Antibody mutations against a HepT-like ribonuclease domain

The site on this HepT-like ribonuclease domain-containing protein is mostly helical, and it mixes greasy side chains with arginines, aspartates and a short loop. An antibody Fv has to cover the nonpolar patches while leaving nearby charges and backbone groups with a partner or with water. All structures and binding outcomes here are computed, and none has been measured.

Target sequence: MRGGDPGLYIELMAKAARDAIIFVEGLSDQDFLIDEKTQHAVSMCLIVIGENAKRLFAVAPDAMRGHDDIPWISMARMRDRIAHGYEDLHMGVIWKTVRDDLPPLVKALETMLLSYPDPESSTHDRA

Starting Fv: VH: QVQLQQPGTDLVKPGASVKLSCKASGYTSTIPAFHWVKQRPGQGLEWIGNIESFLISINQNEKFKNKATLTVDKSSSTAYMHLSSLTSEDSAVYYCAIDFGLTIYWGQGTTLTVSS VL: DIVMTQSQKFMSTSVGDRVSVTCKASQNEILFLAWYQQKPGQSPKALIYSVTKLNSGVPDRFTGSGSGTDFTLTISDVQSEDLTEYFCEQLDPLNDTFGGGTKLEIK

Predicted complex (target, then binder):
């Protein structure tokens, strides 16, 4: 049985969103616009967010019910726009997405994760 | 609860322009994507375009690129569609819709009448 | 652009019957296909999302099916309130399109 539990996909989305926020921490928009390494790292985070939204939709759409405040379709579209049209995207738009849209998304995903606590394990490898 | 407010009717003369509005409320995470759809009397639904939530961009049905201009005011959660050079073919119900959750939520529509 | 075709504009049926509304896409691989019901003077109501998934509050007599280019909305045990119009929609990242609509009428 694969673990394909919805909690994993939600956690991966939340982690990627937090990482993107951290990666731009302390930067101005001018700093970001000339920092190709950070542009690529953030863009990959956005792809991970959208890809895991697609995975969750495919395997467990019932887990997404009751979370009408999360724009699931838009996240999937975001992934496709980056994957298929990256060279046409202005980095200022990527910048604003990370700065304006990811923080409330992180809060919504972390709230959703409260329904998916880690399974307890008596044999886990915590040394 | 997600809700969309559109004015019920608008009456304009041929050759004029109009700006239709759609105010969204009832969400707490991110700005939803706004869609606009045209329906003439007795006709089907016709997608005009959208403004995406993430990576803000405007995508439009090619048929409407010289007719409709889409904007959004993120601070008031209000989408706008400006229709120019109005003719009787523009008389229709114009729906706004947002993608939120797993589906698209619809407003009640604005009935636009272009009459001399 | 993807064109969505509902080849039958009108279909006759009776209360209690089973009826299927079809929708054909001009291109393959539709990921986000939805079905809507629209009563006269009202905005569309979402019935089905993602080809087969029933929207909240929609009776289970509605089912969606299909793949590739061919999609079907099936209504089992048709009720009088179901005698109205149905649209399919595809949700492409760059261009959303609707089918032309199918009106269900009493036989």
């Amino acid at each position: 049985m694969r673990g394909g539990d919805p909690g994993l996909y939600i956690e991966l989305m939340a982690k990627a969103a937090r990482d993107a926020i951290i990666f731009v921490e302390g930067l101005s928009d001018q700093d970001f616009l000339i920092d190709e390494k950070t542009q690529h790292a953030v863009s990959m985070c956005l792809i991970v967010i959208g890809e895991n939204a697609k995975r969750l939709f495919a395997v467990a759409p019932d887990a997404m019910r009751g979370h009408d405040d999360i724009p699931w379709i838009s996240m999937a579209r975001m992934r496709d726009r980056i994957a298929h049209g990256y060279e046409d995207l202005h980095m200022g738009v990527i910048w604003k997405t990370v700065r304006d849209d990811l923080p409330p998304l992180v809060k919504a995903l972390e709230t959703m994760l409260l329904s998916y606590p880690d399974p307890e394990s008596s044999t886990h490898d915590r040394a | 609860q997600v809700q969309l407010q559109q004015p019920g009717t608008d009456l304009v003369k041929p050759g004029a322009s109009v700006k239709l509005s759609c105010k969204a409320s009832g969400y707490t995470s991110t700005i939803p994507a706004f869609h606009w759809v045209k329906q003439r009397p007795g006709q089907g639904l016709e997608w005009i375009g959208n403004i995406e939530s993430f990576l803000i961009s405007i995508n439009q049905n090619e048929k409407f690129k010289n007719k409709a201009t889409l904007t959004v005011d993120k601070s008031s959660s209000t989408a706008y569609m400006h229709l120019s050079s109005l003719t009787s073919e523009d008389s229709a119900v114009y729906y706004c819709a947002i993608d939120f959750g797993l589906t698209i939520y619809w407003g009640q529509g604005t009935t636009l009448t272009v009459s001399s | 652009d993807i064109v969505m075709t509902q080849s039958q504009k009108f279909m006759s049926t009776s209360v209690g019957d089973r009826v299927s509304v079809t929708c054909k896409a001009s291109q393959n691989e539709i990921l986000f296909l939805a079905w809507y019901q629209q009563k006269p003077g009202q905005s569309p109501k979402a019935l089905i999302y993602s080809v087969t998934k029933l929207n909240s509050g929609v009776p289970d007599r509605f089912t969606g099916s299909g793949s590739g280019t061919d999609f079907t909305l099936t209504i089992s045990d048709v009720q009088s309130e179901d005698l109205t119009e149905y649209f399919c929609e595809q949700l492409d990242p760059l261009n959303d399109t609707f089918g032309g609509g199918t009106k269900l009428e009493i036989k």

Antibody residues are marked HC (heavy chain) or LC (light chain), and unmarked residues are the target's. Numbering is sequential along each chain. Each step is made on the current lead and compared with it, beginning with the starting Fv.

1. HC F100L in CDR-H3 is paired with LC K53L in CDR-L2. HC Phe100 lies against Asp68, Asp69 and Pro71, and LC Lys53 against Pro61. The predicted call is enhanced binding, and the pair becomes the current lead. HC Leu100 keeps only Asp68, while LC Leu53 touches Pro61 and Arg65. Removing a positive charge near Arg65 may help, but neither mutation can be credited separately.

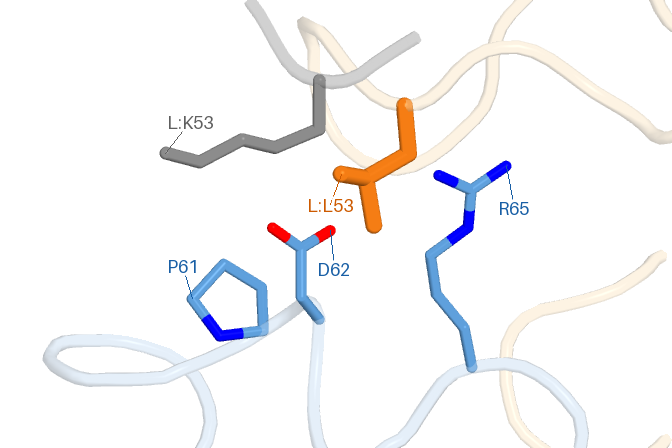
LC K53L beside Pro61, Asp62 and Arg65, with the old side chain gray, the new one orange and target residues blue. The close-ups each come from a single predicted structure, whose polar contacts are dashed; some don't hold up in repeat predictions, and the text doesn't count them.

2. HC G101M adds a side chain in CDR-H3, where glycine makes backbone-to-backbone hydrogen bonds with Ile70 and Ile73. The binder is predicted to bind the target worse, so the lead stays. Methionine reaches Phe57, Met64, Trp72 and Ile73, but the backbone bonds disappear. The added packing apparently cannot repay the loss of close main-chain pairing.

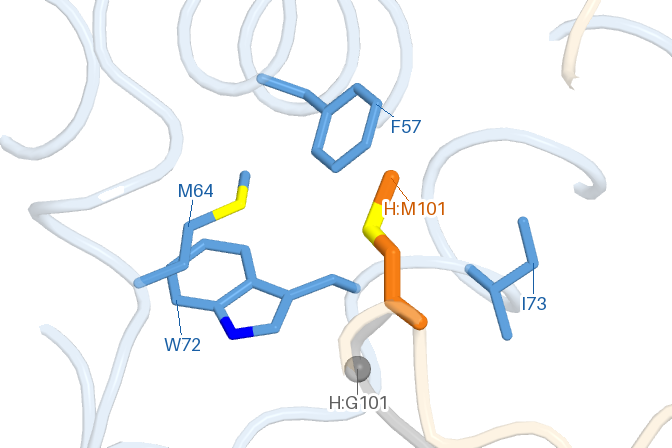
HC G101M with Phe57, Met64, Trp72 and Ile73, the old binder laid onto the new pose.

3. HC G101P comes with LC L54F in CDR-L2. HC Gly101 pairs with the backbone of Ile70 and Ile73, and the backbone of LC Leu54 bonds to Arg65. The predicted direction of binding is downward, and both are dropped. Proline rests on Met64 and Trp72 without the backbone bonds, and LC Phe54 only grazes Arg65. Proline lacks an amide hydrogen and restricts the loop, though either mutation could be responsible.

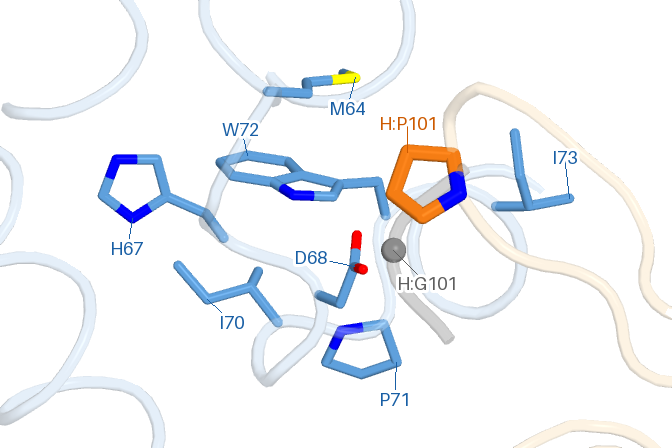
HC G101P with Met64 and the target stretch around Ile70, Trp72 and Ile73.

4. HC S29Y enlarges a CDR-H1 residue that touches Asp69. The modelled complex seems about as tightly bound, so serine stays. Tyrosine keeps Asp69 and reaches Pro104, while LC contacts with Ala76 and Phe57 shift or lapse. The extra reach seems to offer no net benefit.

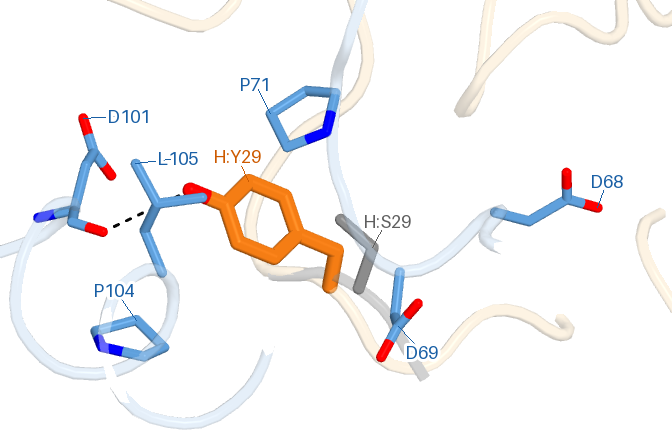
HC S29Y near Asp69, Pro71 and Pro104.

5. HC A33D and HC Y105R introduce opposite charges. HC Ala33 hardly meets Ser74 and Arg77, while HC Tyr105 in CDR-H3 hydrogen-bonds to Asp68. The prediction is reduced binding, and the lead is unchanged. HC Asp33 bonds to Ser74, but HC Arg105 finds no stable partner, and the salt bridge from HC Asp99 to Arg77 goes. Crowding another carboxylate near Arg77 may disturb that pairing, although the two mutations are not separated.

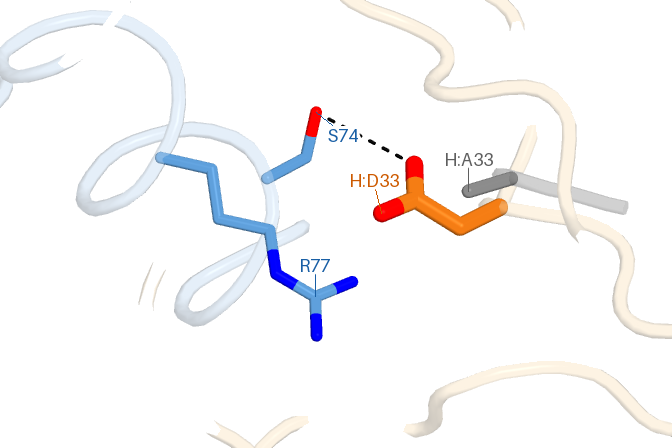
HC A33D beside Ser74 and Arg77.

6. HC L55K changes a CDR-H2 leucine nestled among Met78, Arg81, Ile82, Val93, Ile94 and Thr97. The binder is predicted to bind far worse, and leucine is retained. No reliable pose emerges, so no new contacts can be described. Burying a positive charge in a largely nonpolar pocket beside Arg81 is probably very costly.

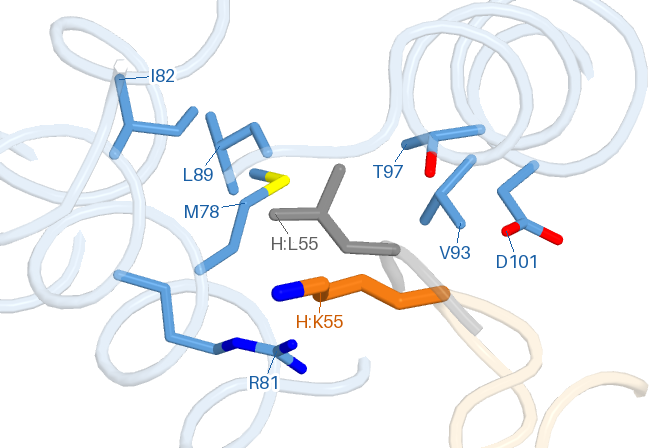
HC L55K with Met78, Arg81, Ile82, Val93 and Thr97.

7. HC L55F puts an aromatic ring at the same position, where leucine packs in the pocket and its backbone bonds to Thr97. Predicted binding moves upward, and this becomes the current lead. Phenylalanine keeps the leucine's packing partners and adds Leu46 and Leu89, with its backbone now bonding to Arg81 and Asp101. The pocket seems to have room that a larger nonpolar group fills more completely.

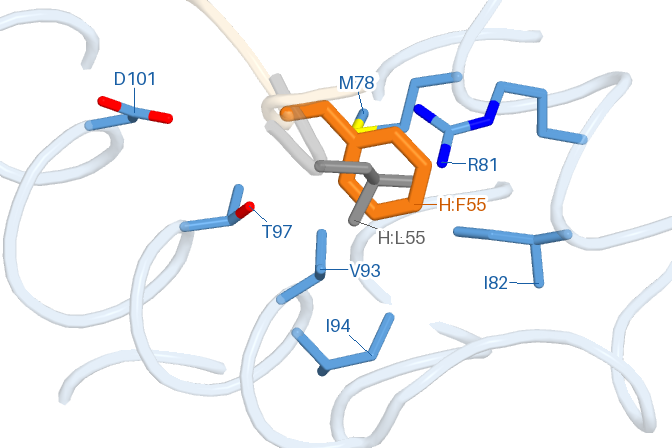
HC L55F among Met78, Arg81, Ile82, Val93, Ile94 and Thr97.

8. HC I56S shrinks the neighboring CDR-H2 residue, which rests on Val93. The complex is expected to be about as tightly bound, and isoleucine stays. Serine all but loses Val93, suggesting that this contact contributes little.

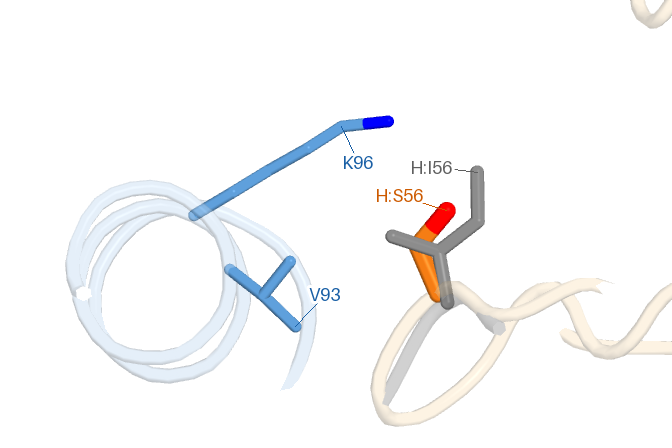
HC I56S near Val93 and Lys96.

9. HC G101Y replaces the glycine, which in the current lead pairs with the Ile73 backbone. The predicted call is weaker binding, so it is not kept. Tyrosine only brushes Asp68, the backbone bond is gone, and LC contacts with Arg65 and Arg77 are lost. As with methionine, a side chain seems to prevent the loop's close approach.

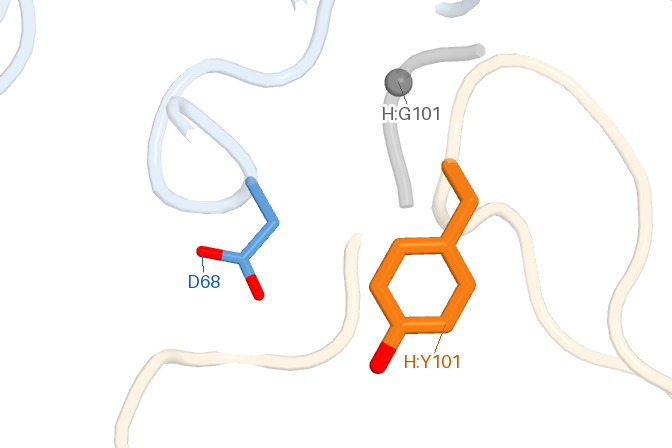
HC G101Y with Asp68, the old binder laid onto the new pose.

10. HC I31F changes a CDR-H1 residue that packs against Pro71. The binder is predicted to bind the target better, and the mutation joins the lead. The ring keeps Pro71 and extends to Asp101 and Pro104, while HC Ser29 gains a bond to the Asp68 backbone. Prolines offer good nonpolar surfaces for an aromatic ring, and spanning from one to the other plausibly explains the gain.

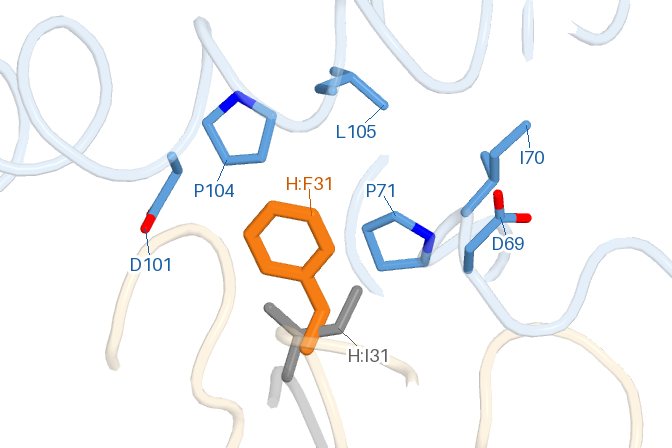
HC I31F with Pro71, Asp101 and Pro104.

11. LC S50V alters a CDR-L2 serine in marginal contact with Phe57 and Pro61. Predicted binding moves in neither direction, and serine remains. Valine does pack on Phe57, but this small addition is apparently too little to matter.

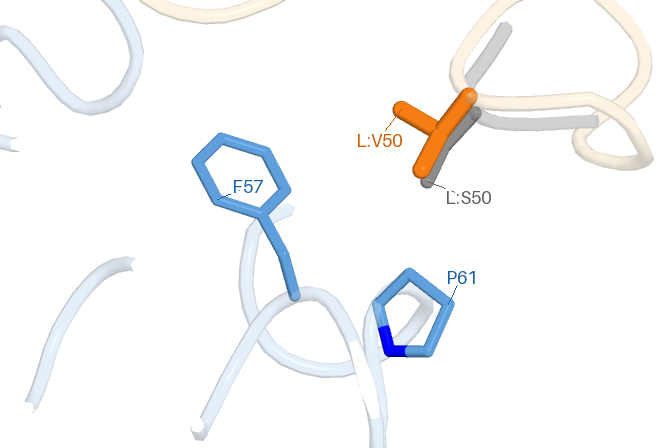
LC S50V beside Phe57 and Pro61.

12. HC G101Y is made on the lead that now carries HC Phe31, with glycine still bonded to the Ile73 backbone. The modelled complex seems far more loosely bound, and glycine is kept. Tyrosine lies on Asp68 and Pro71, but the backbone bond vanishes, as does the contact of HC Leu100 with Asp68. Lost main-chain pairing is again the likely cause, though the contacts do not explain the larger penalty.

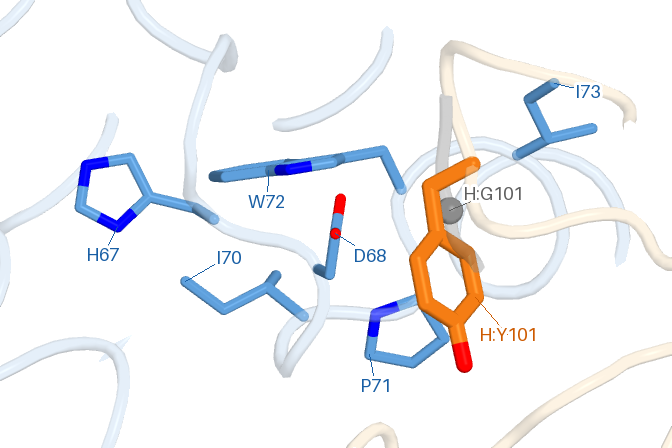
HC G101Y with Asp68, Pro71 and Ile73.

13. HC L102F enlarges a CDR-H3 leucine lying on Phe57 and Met64. The prediction is essentially unchanged binding, so leucine stays. Phenylalanine holds both contacts and adds Pro61. This patch seems to accept either nonpolar side chain without rewarding size.

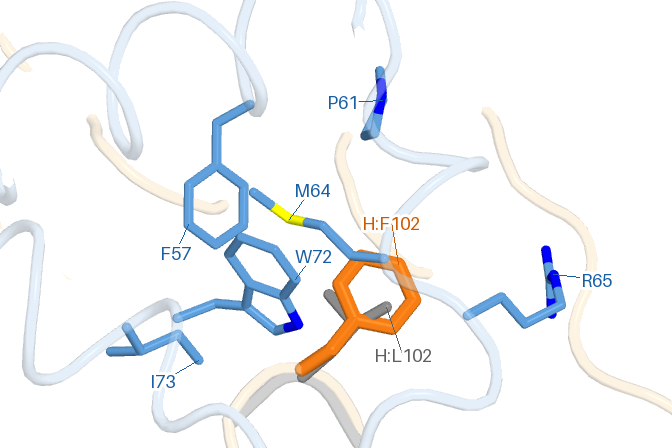
HC L102F with Phe57, Pro61 and Met64.

14. LC F32L removes a CDR-L1 ring that touches Phe57 and Ile73. The binder is expected to bind no differently, and the lead stands. Leucine keeps Phe57 and gives up Ile73, while CDR-L3 backbone bonds to Arg77 rearrange. An aromatic ring appears dispensable here.

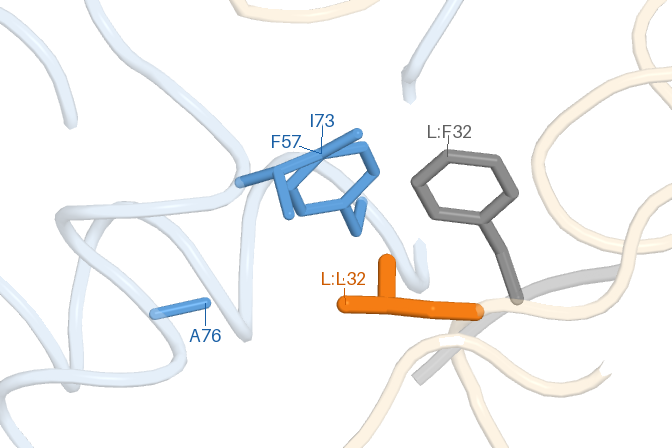
LC F32L near Phe57, Ile73 and Ala76.

15. HC I56Y puts a large polar ring in place of the isoleucine on Val93. Computed binding stays about level, and the mutation is not adopted. Tyrosine scarcely reaches Val93. Since serine behaves similarly, this position probably sits outside the important part of the pocket.

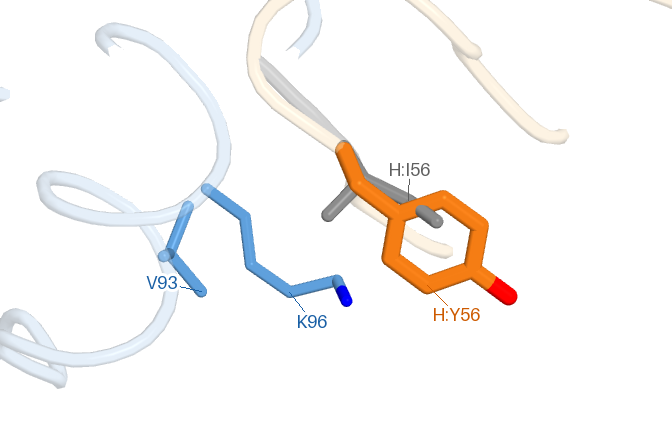
HC I56Y near Val93 and Lys96.

16. HC G101V is combined with LC L54D. The original residues bond through their backbones to Ile73 and Arg65, respectively. The predicted complex seems far more loosely bound, and neither is kept. Valine touches Asp68 and Trp72 but loses the Ile73 bond, and LC Asp54 hardly contacts Arg65 despite its opposite charge. The result fits the other glycine replacements, though the LC mutation may share the cost.

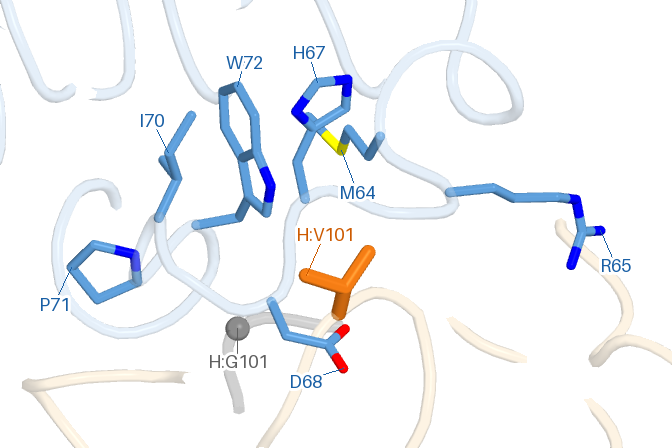
HC G101V with Asp68, Ile70, Pro71 and Trp72.

17. HC F31H is paired with LC N95Q in CDR-L3. HC Phe31 covers Pro71, Asp101 and Pro104, while LC Asn95 only skims Arg77. The predicted call is reduced binding, so the lead holds. Histidine keeps Pro71 and hydrogen-bonds to Asp101 but loses Pro104, and the HC Phe55 backbone bond to Asp101 goes. LC Gln95 remains marginal. The new polar bond may be a poor trade for nonpolar coverage, but the histidine's effect is not isolated.

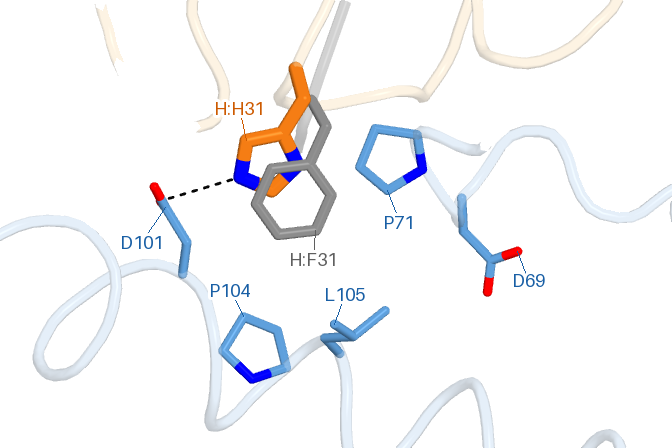
HC F31H with Pro71, Asp101 and Pro104.

The best design is the lead from step 10, carrying HC I31F, HC L55F, HC F100L and LC K53L. It is predicted to bind far better than the starting Fv, with a confidently modelled interface.

Final Fv: VH: QVQLQQPGTDLVKPGASVKLSCKASGYTSTFPAFHWVKQRPGQGLEWIGNIESFFISINQNEKFKNKATLTVDKSSSTAYMHLSSLTSEDSAVYYCAIDLGLTIYWGQGTTLTVSS VL: DIVMTQSQKFMSTSVGDRVSVTCKASQNEILFLAWYQQKPGQSPKALIYSVTLLNSGVPDRFTGSGSGTDFTLTISDVQSEDLTEYFCEQLDPLNDTFGGGTKLEIK

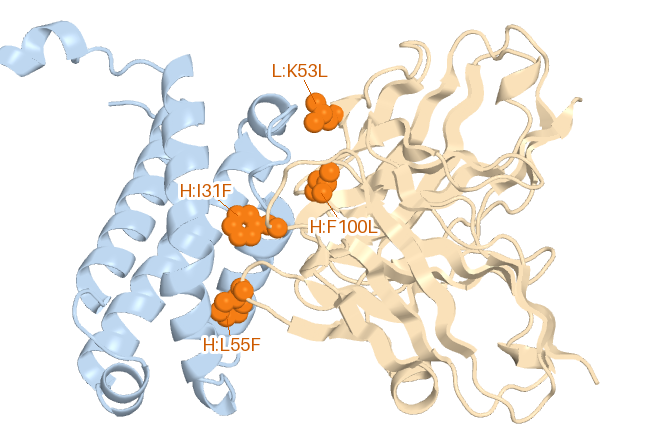
The final complex, with the target pale blue, the binder pale orange and side chains that differ from the start as orange spheres.

The predictions favor large nonpolar side chains at two places: HC Phe55 in the pocket formed by Met78, Ile82, Leu89, Val93 and Ile94, and HC Phe31 across Pro71 and Pro104. They favor glycine at HC 101, where backbone pairing with Ile73 appears to matter more than added packing. Leucines at HC 100 and LC 53 are favored as a pair.

The modelled interface also rests on residues never varied here. HC Phe54 lies against Pro71, Met75 and Met78, HC Glu52 and LC Asp96 form salt bridges with Arg77, and HC Ser57 bonds to Arg81. Around Phe57, either leucine or phenylalanine serves at HC 102 and LC 32, and the substitutions tried at HC 29, HC 56 and LC 50 make little predicted difference.

The predictions argue most clearly against lysine in the HC 55 pocket and against giving HC 101 a side chain. With less certainty, since these come from paired mutations, they disfavor a polar ring at HC 31 and new charges at HC 33 and HC 105.